# Redesigning a nanobody against a Flavobacterium M41 domain protein

The target is a peptidase M41 domain-containing protein from Flavobacterium.

Target sequence: MEIRTDLERVLWHEVGHLCIDLIEIEDSPDFFVDDLWANYHKIAISEYKWEGGVRMLPSIKFDVLLQDDDKTSFALLGLISGCVFQTLFLKDLLKVPGIGFEDCFCVQQKCGGRGDIRSFLGITSLIRRKYGLNKDFIQFSEKELQHIYYDIITKNQEFLGALHSLISRYTAIVYAVYELSENKDEFKYSLKGNDLDSLKEEVFKLMKVTGFYDAVKELKESIKEKMTEVQKSSTSS

Starting nanobody, numbered sequentially along the chain: QLQLVESGGGLVQAGGSMRLSCAASRNIIFYLMGWHRQAPGKQRELVAKIVGSFTQYADSVKGRFTISRDNTKNTVYLQMNSLKVEDTAVYYCAALDLLEGEYYWGQGTQVTVSS

Co-folded model of the target and the binder:
Amino acid sequence: MEIRTDLERVLWHEVGHLCIDLIEIEDSPDFFVDDLWANYHKIAISEYKWEGGVRMLPSIKFDVLLQDDDKTSFALLGLISGCVFQTLFLKDLLKVPGIGFEDCFCVQQKCGGRGDIRSFLGITSLIRRKYGLNKDFIQFSEKELQHIYYDIITKNQEFLGALHSLISRYTAIVYAVYELSENKDEFKYSLKGNDLDSLKEEVFKLMKVTGFYDAVKELKESIKEKMTEVQKSSTSS
Amino acid sequence: QLQLVESGGGLVQAGGSMRLSCAASRNIIFYLMGWHRQAPGKQRELVAKIVGSFTQYADSVKGRFTISRDNTKNTVYLQMNSLKVEDTAVYYCAALDLLEGEYYWGQGTQVTVSS
Repeated sequence: MEIRTDLERVLWHEVGHLCIDLIEIEDSPDFFVDDLWANYHKIAISEYKWEGGVRMLPSIKFDVLLQDDDKTSFALLGLISGCVFQTLFLKDLLKVPGIGFEDCFCVQQKCGGRGDIRSFLGITSLIRRKYGLNKDFIQFSEKELQHIYYDIITKNQEFLGALHSLISRYTAIVYAVYELSENKDEFKYSLKGNDLDSLKEEVFKLMKVTGFYDAVKELKESIKEKMTEVQKSSTSS
Repeated sequence: QLQLVESGGGLVQAGGSMRLSCAASRNIIFYLMGWHRQAPGKQRELVAKIVGSFTQYADSVKGRFTISRDNTKNTVYLQMNSLKVEDTAVYYCAALDLLEGEYYWGQGTQVTVSS
């Protein structure tokens, strides 16, 4: 995979997280997205890695998270969203054969979702312990949720097409700065400031005008309802 | 088509300051924006460029000139301090489309530095 194309894959992953963060922030005005970043490092002569991240502040401890069903629901959805967006790019836009969600969670350098799935499983484990449920009781399948979310996005071709155009433009910005950098073995780029503000505004507006915002909120409420269902099962049995 | 319109040029005494503006007809965030200048009888030279958070300057203006942009106004600025007679030139705004590779130029604005 070309260096620029792999950067675009990372930006698809991170914009997936950003979409969920922007929706959550409307209900939680104390929070904000502080940074979206993409870093490049050369590992060997013909081997490299792009990595990225989105930082929302303030960070939330798991014990605080579990006290709020809305925040927990957003966390679970957010943790699968990076991989869903990355899979859309690789599978639907680049037409890479044999791509599935598990390719995002593997340990290979270009997967990207391993930390996300560990956090997802960590949260679901805490939910099970909180309500005294057996560890084999799986109410929230990450793979099932990924497929549901993927289907929501692919049914919204207006959103997907406009998002592709938007991410391609931000990829061009970051790649242009990479090409102009003095050290191409180690490169760091943060969208902090005006570029991040523009990205946040454009993504949020796109989600609103295409109906994607409402579709995602509906999915988040479904996750919350499944959590309530788990609580009812724990208390009535 | 991207259109660029420079303003802010004129006459200034050596040691003085001046700010040039370049208004673009659409969003400049996805362009490599720059200022170039051409003195009489000389070739056009890059003065400063900006893309994302990255800026770069010609050695002759480093520390004296600052390029900046306001994405909400689709405008790029060149703040020129400690002006010298040799800064006298026509200053051009330029934009490079990062996706298509096309260059766009403004009409230029005259800056004259008197001793």

Every structure and effect described here comes from computational prediction, and none has been measured.

## Design 1: G52→H

The predicted verdict on G52→H is improved binding. Glycine, in the binder's CDR2 loop, only grazes target I173, Y189 and D195. Histidine packs against all three, reaches target Y170 and L191, and hydrogen-bonds to Y189, suggesting that the ring fills a vacant space.

Binder K49, V51 and Q56 also gain contacts, while I29 and S53 lose some. This design becomes the reference, the one later designs are built on and compared with.

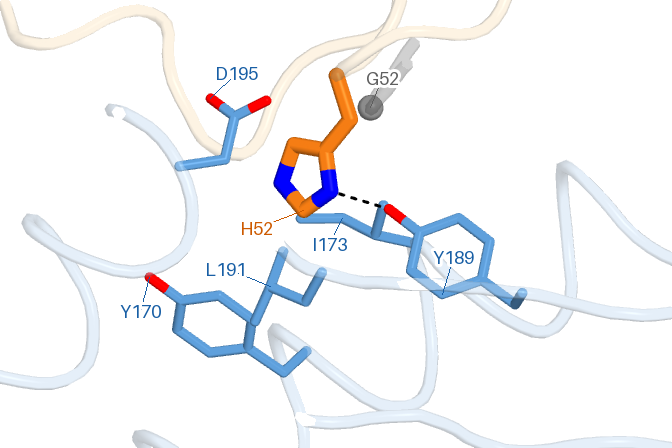
G52→H beside target Y170, I173, Y189, L191 and D195, with the old residue gray, the new one orange and the target's residues blue. Here and below, any dashes link polar atoms that lie close in one sampled model; the text counts only contacts that most of the models share.

## Design 2: L98→F

In this binder, L98→F is predicted to reduce binding sharply. The CDR3 leucine rests on target A172, I173 and A176, but with phenylalanine the binder cannot be placed reliably. A rigid ring may fit this helical surface poorly. L98 stays.

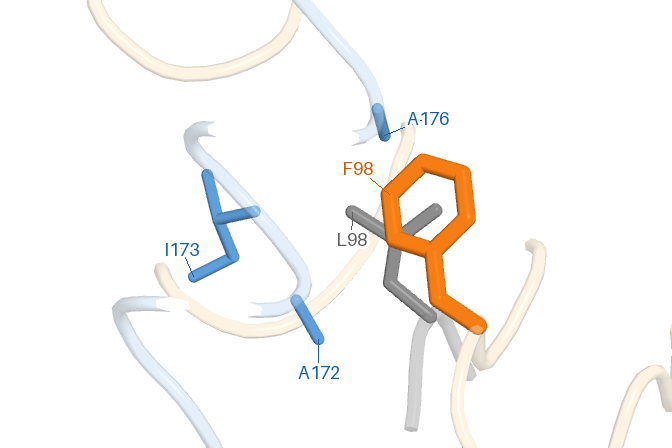
L98→F with target A172, I173 and A176.

## Design 3: L99→V

In this model, L99→V appears to leave the binder worse at binding the target. Leucine touches target S168, whereas valine meets R169, and binder V51 loses its contact with target I173. Valine is shorter and branches nearer the backbone, which may change how the binder sits. L99 stays.

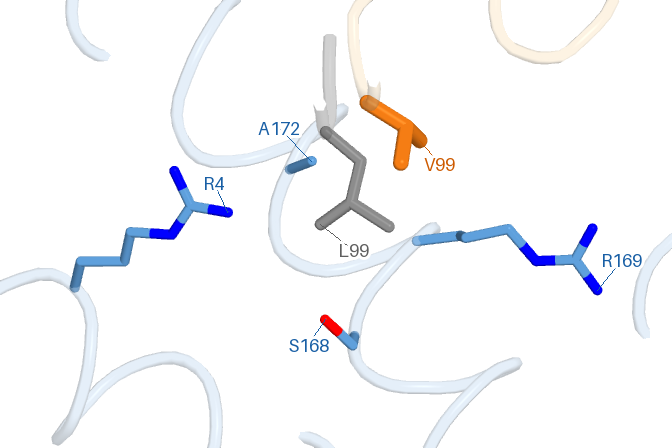
L99→V with target R4, S168, R169 and A172.

## Design 4: F30→E/L99→T

The computed verdict on F30→E/L99→T is greatly reduced binding. In the reference, F30 of CDR1 lies against target R169, Y170 and I173, and binder L99 touches target S168. The variant has no trustworthy bound arrangement. Trading a packed ring for a charge is plausibly costly, but the polar threonine could contribute too. Neither is kept.

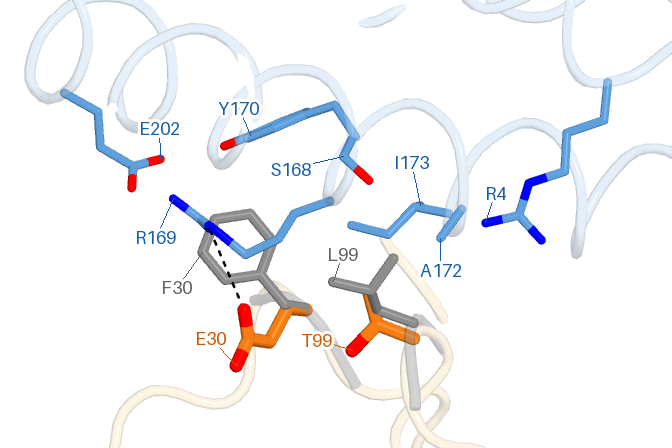
F30→E/L99→T with target residues including S168, R169, Y170 and I173.

## Design 5: Y31→L

In this binder, Y31→L reduces predicted binding. Neither side chain makes a consistent contact with the target, so the contacts do not explain the loss. The reference keeps Y31.

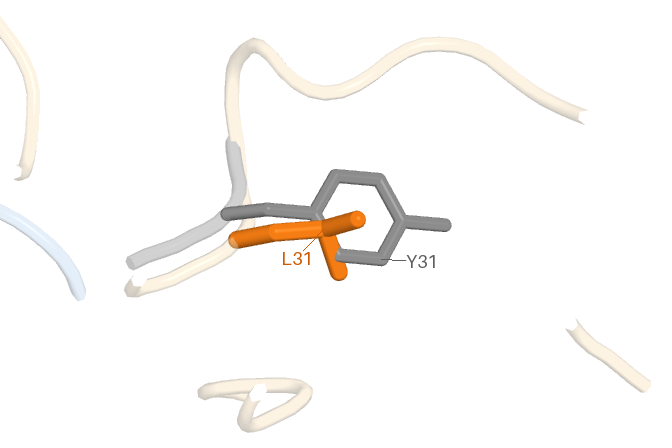
Y31→L, with no target residue near enough to be drawn.

## Design 6: F54→M

As modelled, F54→M appears to leave the binder much worse at binding the target. Both side chains reach from CDR2 to target V177 and L180, while binder V51 shifts from target I173 to V177. A flexible chain may be a poor stand-in for a flat ring, even when it touches the same residues. F54 stays.

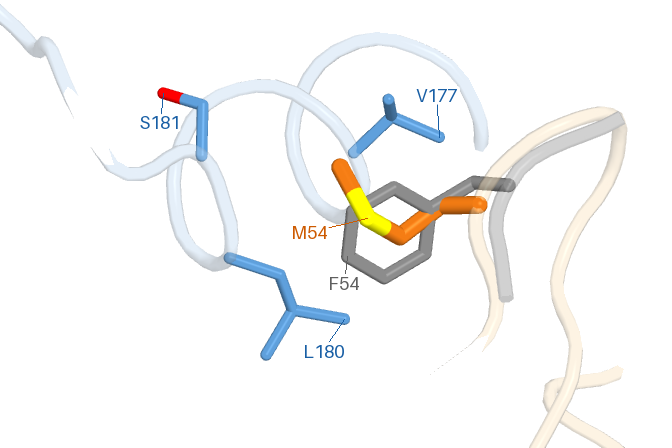
F54→M with target V177, L180 and S181.

## Design 7: H52→G/L99→G

For H52→G/L99→G, the predicted verdict is reduced binding. Binder position 52 gives up its packing and its hydrogen bond to target Y189, and position 99 lets go of target S168. Binder I29 and S53 recover their starting contacts, but V51 and Q56 lose theirs. Both missing side chains may matter, and the reference is unchanged.

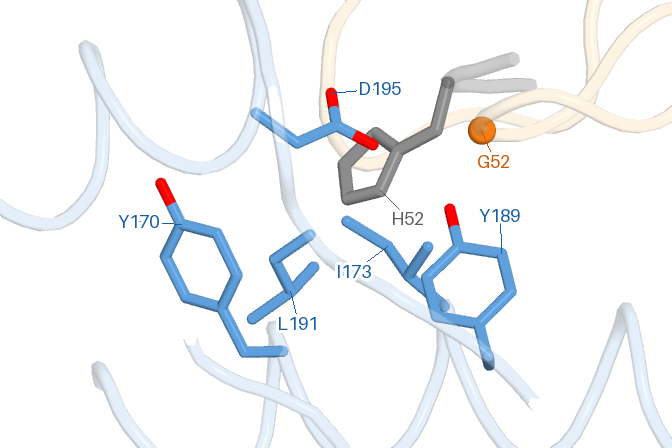
H52→G with target Y170, I173, Y189, L191 and D195.

## Design 8: H52→G/Y103→D

In this binder, H52→G/Y103→D is expected to reduce binding. Glycine again only brushes the patch that histidine occupies, while position 103 in CDR3 has no lasting target contact with either side chain. Undoing design 1 could account for the drop, leaving the aspartate's own effect unknown. Both substitutions are dropped.

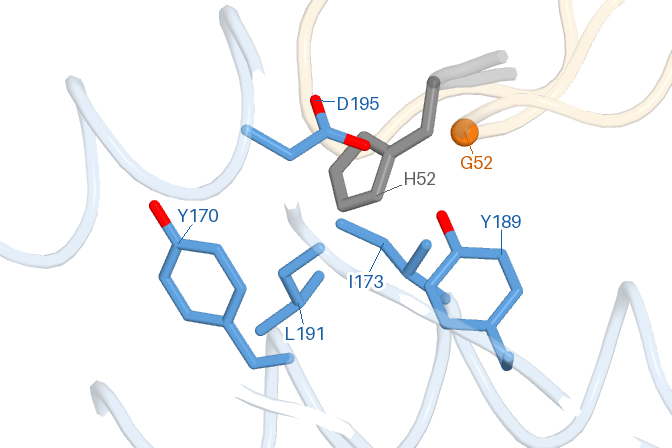
H52→G amid target Y170, I173, Y189, L191 and D195.

## Design 9: S53→D/L99→I

In this model, S53→D/L99→I appears to leave the binder far worse at binding the target. Serine just skims target D195, and aspartate puts another negative charge close to it. Isoleucine meets target R169 instead of S168, and binder V51 loses target I173, as with valine in design 3. Charge repulsion and altered packing may both contribute. Neither substitution is carried forward.

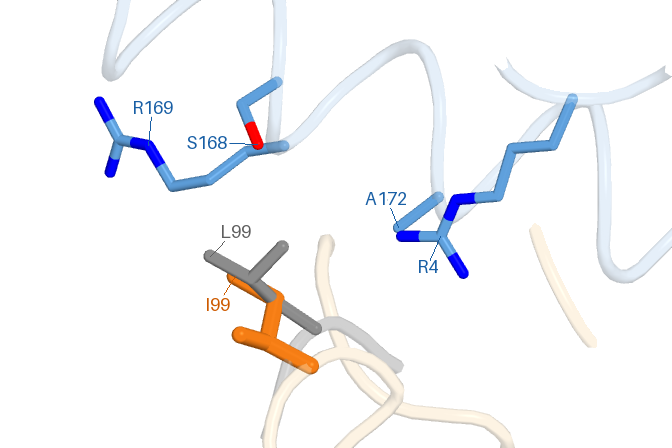
L99→I with target R4, S168, R169 and A172.

## Design 10: I29→R

The computed verdict on I29→R is improved binding. This CDR1 isoleucine makes only glancing contact with target Y170, I173, D195 and S198. The longer, positively charged arginine forms a salt bridge with target E202, and another appears between binder D97 and target R169.

These charge pairs seem to outweigh the loss of binder H52's packing against target Y189 and binder N71's hydrogen bond to target D195. The reference now carries R29 and H52.

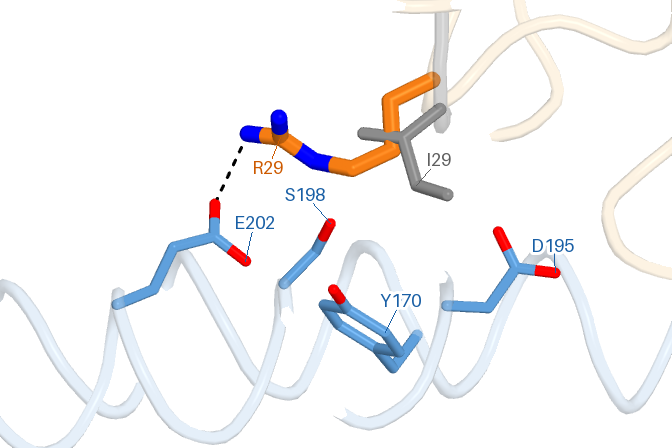
I29→R with target Y170, D195, S198 and E202.

## Design 11: H52→W

In this binder, H52→W lowers predicted binding. Tryptophan keeps the packing against target Y170, I173, L191 and D195 but lacks the hydrogen bond to Y189. Binder R29 gains polar contacts, yet F54 moves from target L180 to Y189, and binder D97 loses its salt bridge. The double ring may be too large to fit without disturbing its neighbors. H52 stays.

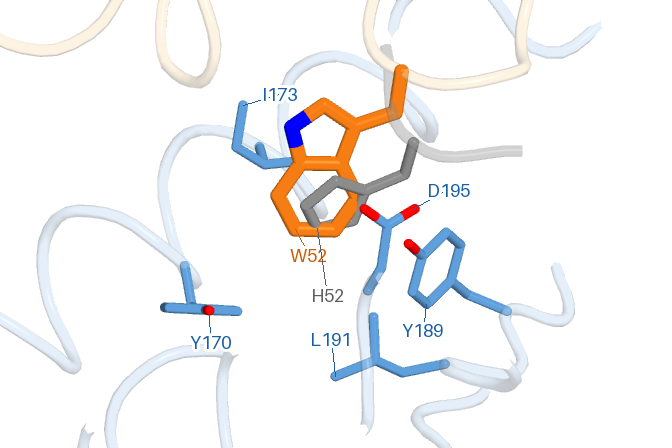
H52→W with target Y170, I173, Y189, L191 and D195.

## Design 12: H52→R

As modelled, H52→R appears to leave the binder much worse at binding the target. Histidine nestles among target Y170, I173, L191 and D195, whereas arginine yields no dependable placement of the binder. Despite the acidic D195, this largely hydrophobic patch probably suits a compact ring better than a long, charged chain. The reference stands.

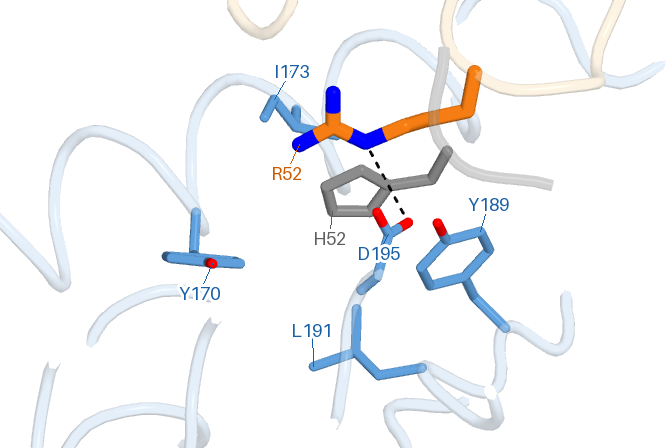
H52→R with target Y170, I173, Y189, L191 and D195.

## Design 13: F54→I

The predicted verdict on F54→I is greatly reduced binding. Isoleucine holds on to target V177 but loses L180. Binder H52 also stops packing against target Y170 and L191, and binder D97's salt bridge disappears. Together with the methionine result, this suggests that the position needs phenylalanine's shape as well as its hydrophobicity. F54 is retained.

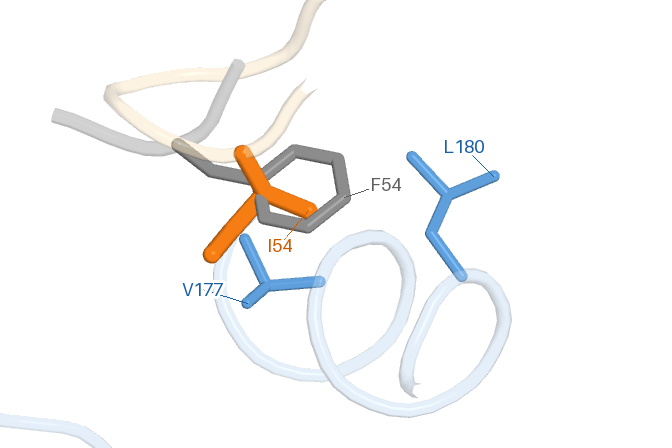
F54→I with target V177 and L180.

## Design 14: L98→D

In this binder, L98→D is expected to reduce binding severely. Leucine covers target A172, I173 and A176, and with aspartate no convincing complex emerges. Those nonpolar side chains offer nothing to compensate for pulling a charge out of water, a likely reason for the loss. L98 remains.

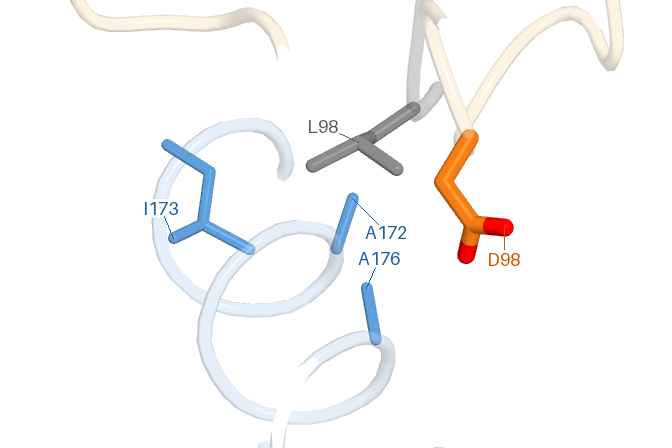
L98→D with target A172, I173 and A176.

## Design 15: H52→F/Y103→A

In this model, H52→F/Y103→A appears to leave the binder better at binding the target. Phenylalanine preserves the packing against target Y170, I173, L191 and D195 without the hydrogen bond to Y189, so that bond seems dispensable. New hydrogen bonds join binder R29 to target Y170 and the backbone of binder S53 to target D195.

Binder position 103 has no persistent target contact before or after. The ring is therefore the likelier contributor, though neither substitution is tested alone. Both enter the reference.

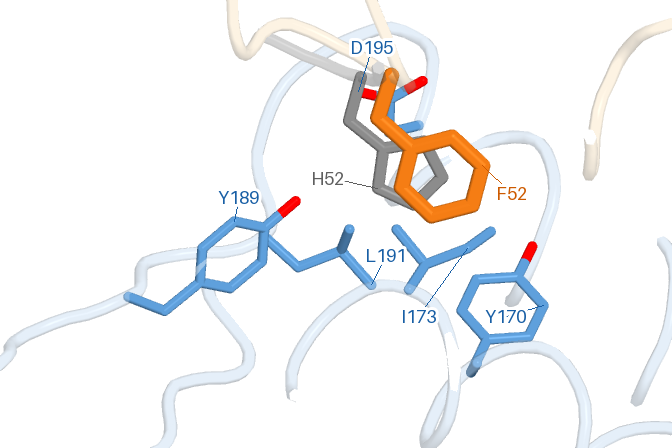
H52→F with target Y170, I173, Y189, L191 and D195.

## Design 16: L98→Y/L99→Y

The computed verdict on L98→Y/L99→Y is much weaker binding. Binder position 98 keeps target A176 but loses A172 and I173, while position 99 keeps target S168 and R169 but loses A172. The bulky rings seem to follow the helix less closely than the leucines do, in line with design 2, although their separate effects are unknown. Neither is kept.

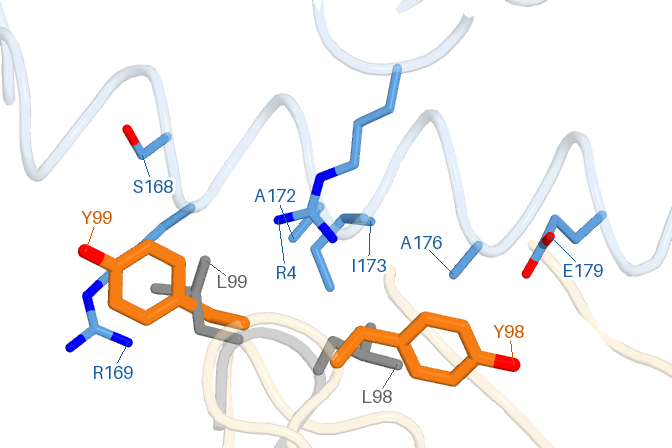
L98→Y/L99→Y with target residues including S168, R169, A172, I173 and A176.

## The resulting nanobody and what the target favors

The best design overall is design 15, which carries I29→R/G52→F/Y103→A relative to the start. It is predicted to bind far better than the starting nanobody, and its interface is modelled with confidence.

Final sequence: QLQLVESGGGLVQAGGSMRLSCAASRNIRFYLMGWHRQAPGKQRELVAKIVFSFTQYADSVKGRFTISRDNTKNTVYLQMNSLKVEDTAVYYCAALDLLEGEAYWGQGTQVTVSS

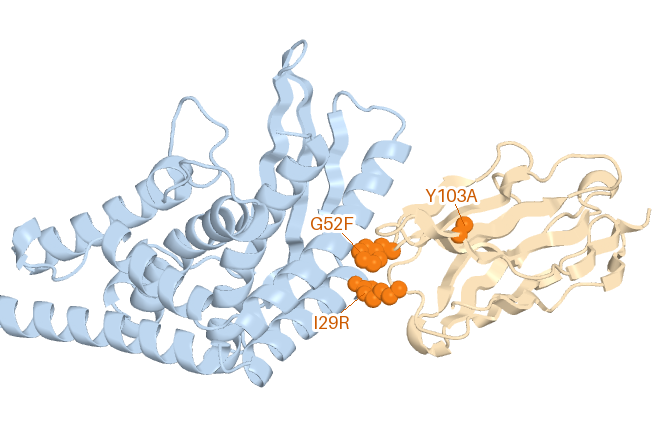
The whole final complex, with the target pale blue, the binder pale orange and the side chains of I29→R/G52→F/Y103→A as orange spheres.

The predictions favor a binder that covers the target's helical surface from S168 to L180 with closely fitting hydrophobic side chains. Binder F30 lies over target R169, Y170 and I173, and binder F54 over target V177 and L180. In CDR3, leucines at 98 and 99 cover the area around target A172.

Binder position 52 does best with a single aromatic ring, histidine or phenylalanine, reaching target Y170, I173, L191 and D195. At binder position 29, the predictions favor an arginine that can pair with target E202. Alanine at binder position 103 is part of the best design but has no demonstrated benefit of its own.

On the binder, the predictions argue against glycine, tryptophan or arginine at 52, methionine or isoleucine at 54, a ring or an acid at 98, and valine at 99. Leucine at 31 is also disfavored, for reasons the contacts do not show. Acids at 30 and 53 look risky, though each appears only alongside another substitution. Overall, the modelled target favors nonpolar side chains matched in shape to each patch, with charge placed where it can reach an opposite charge without disrupting that packing.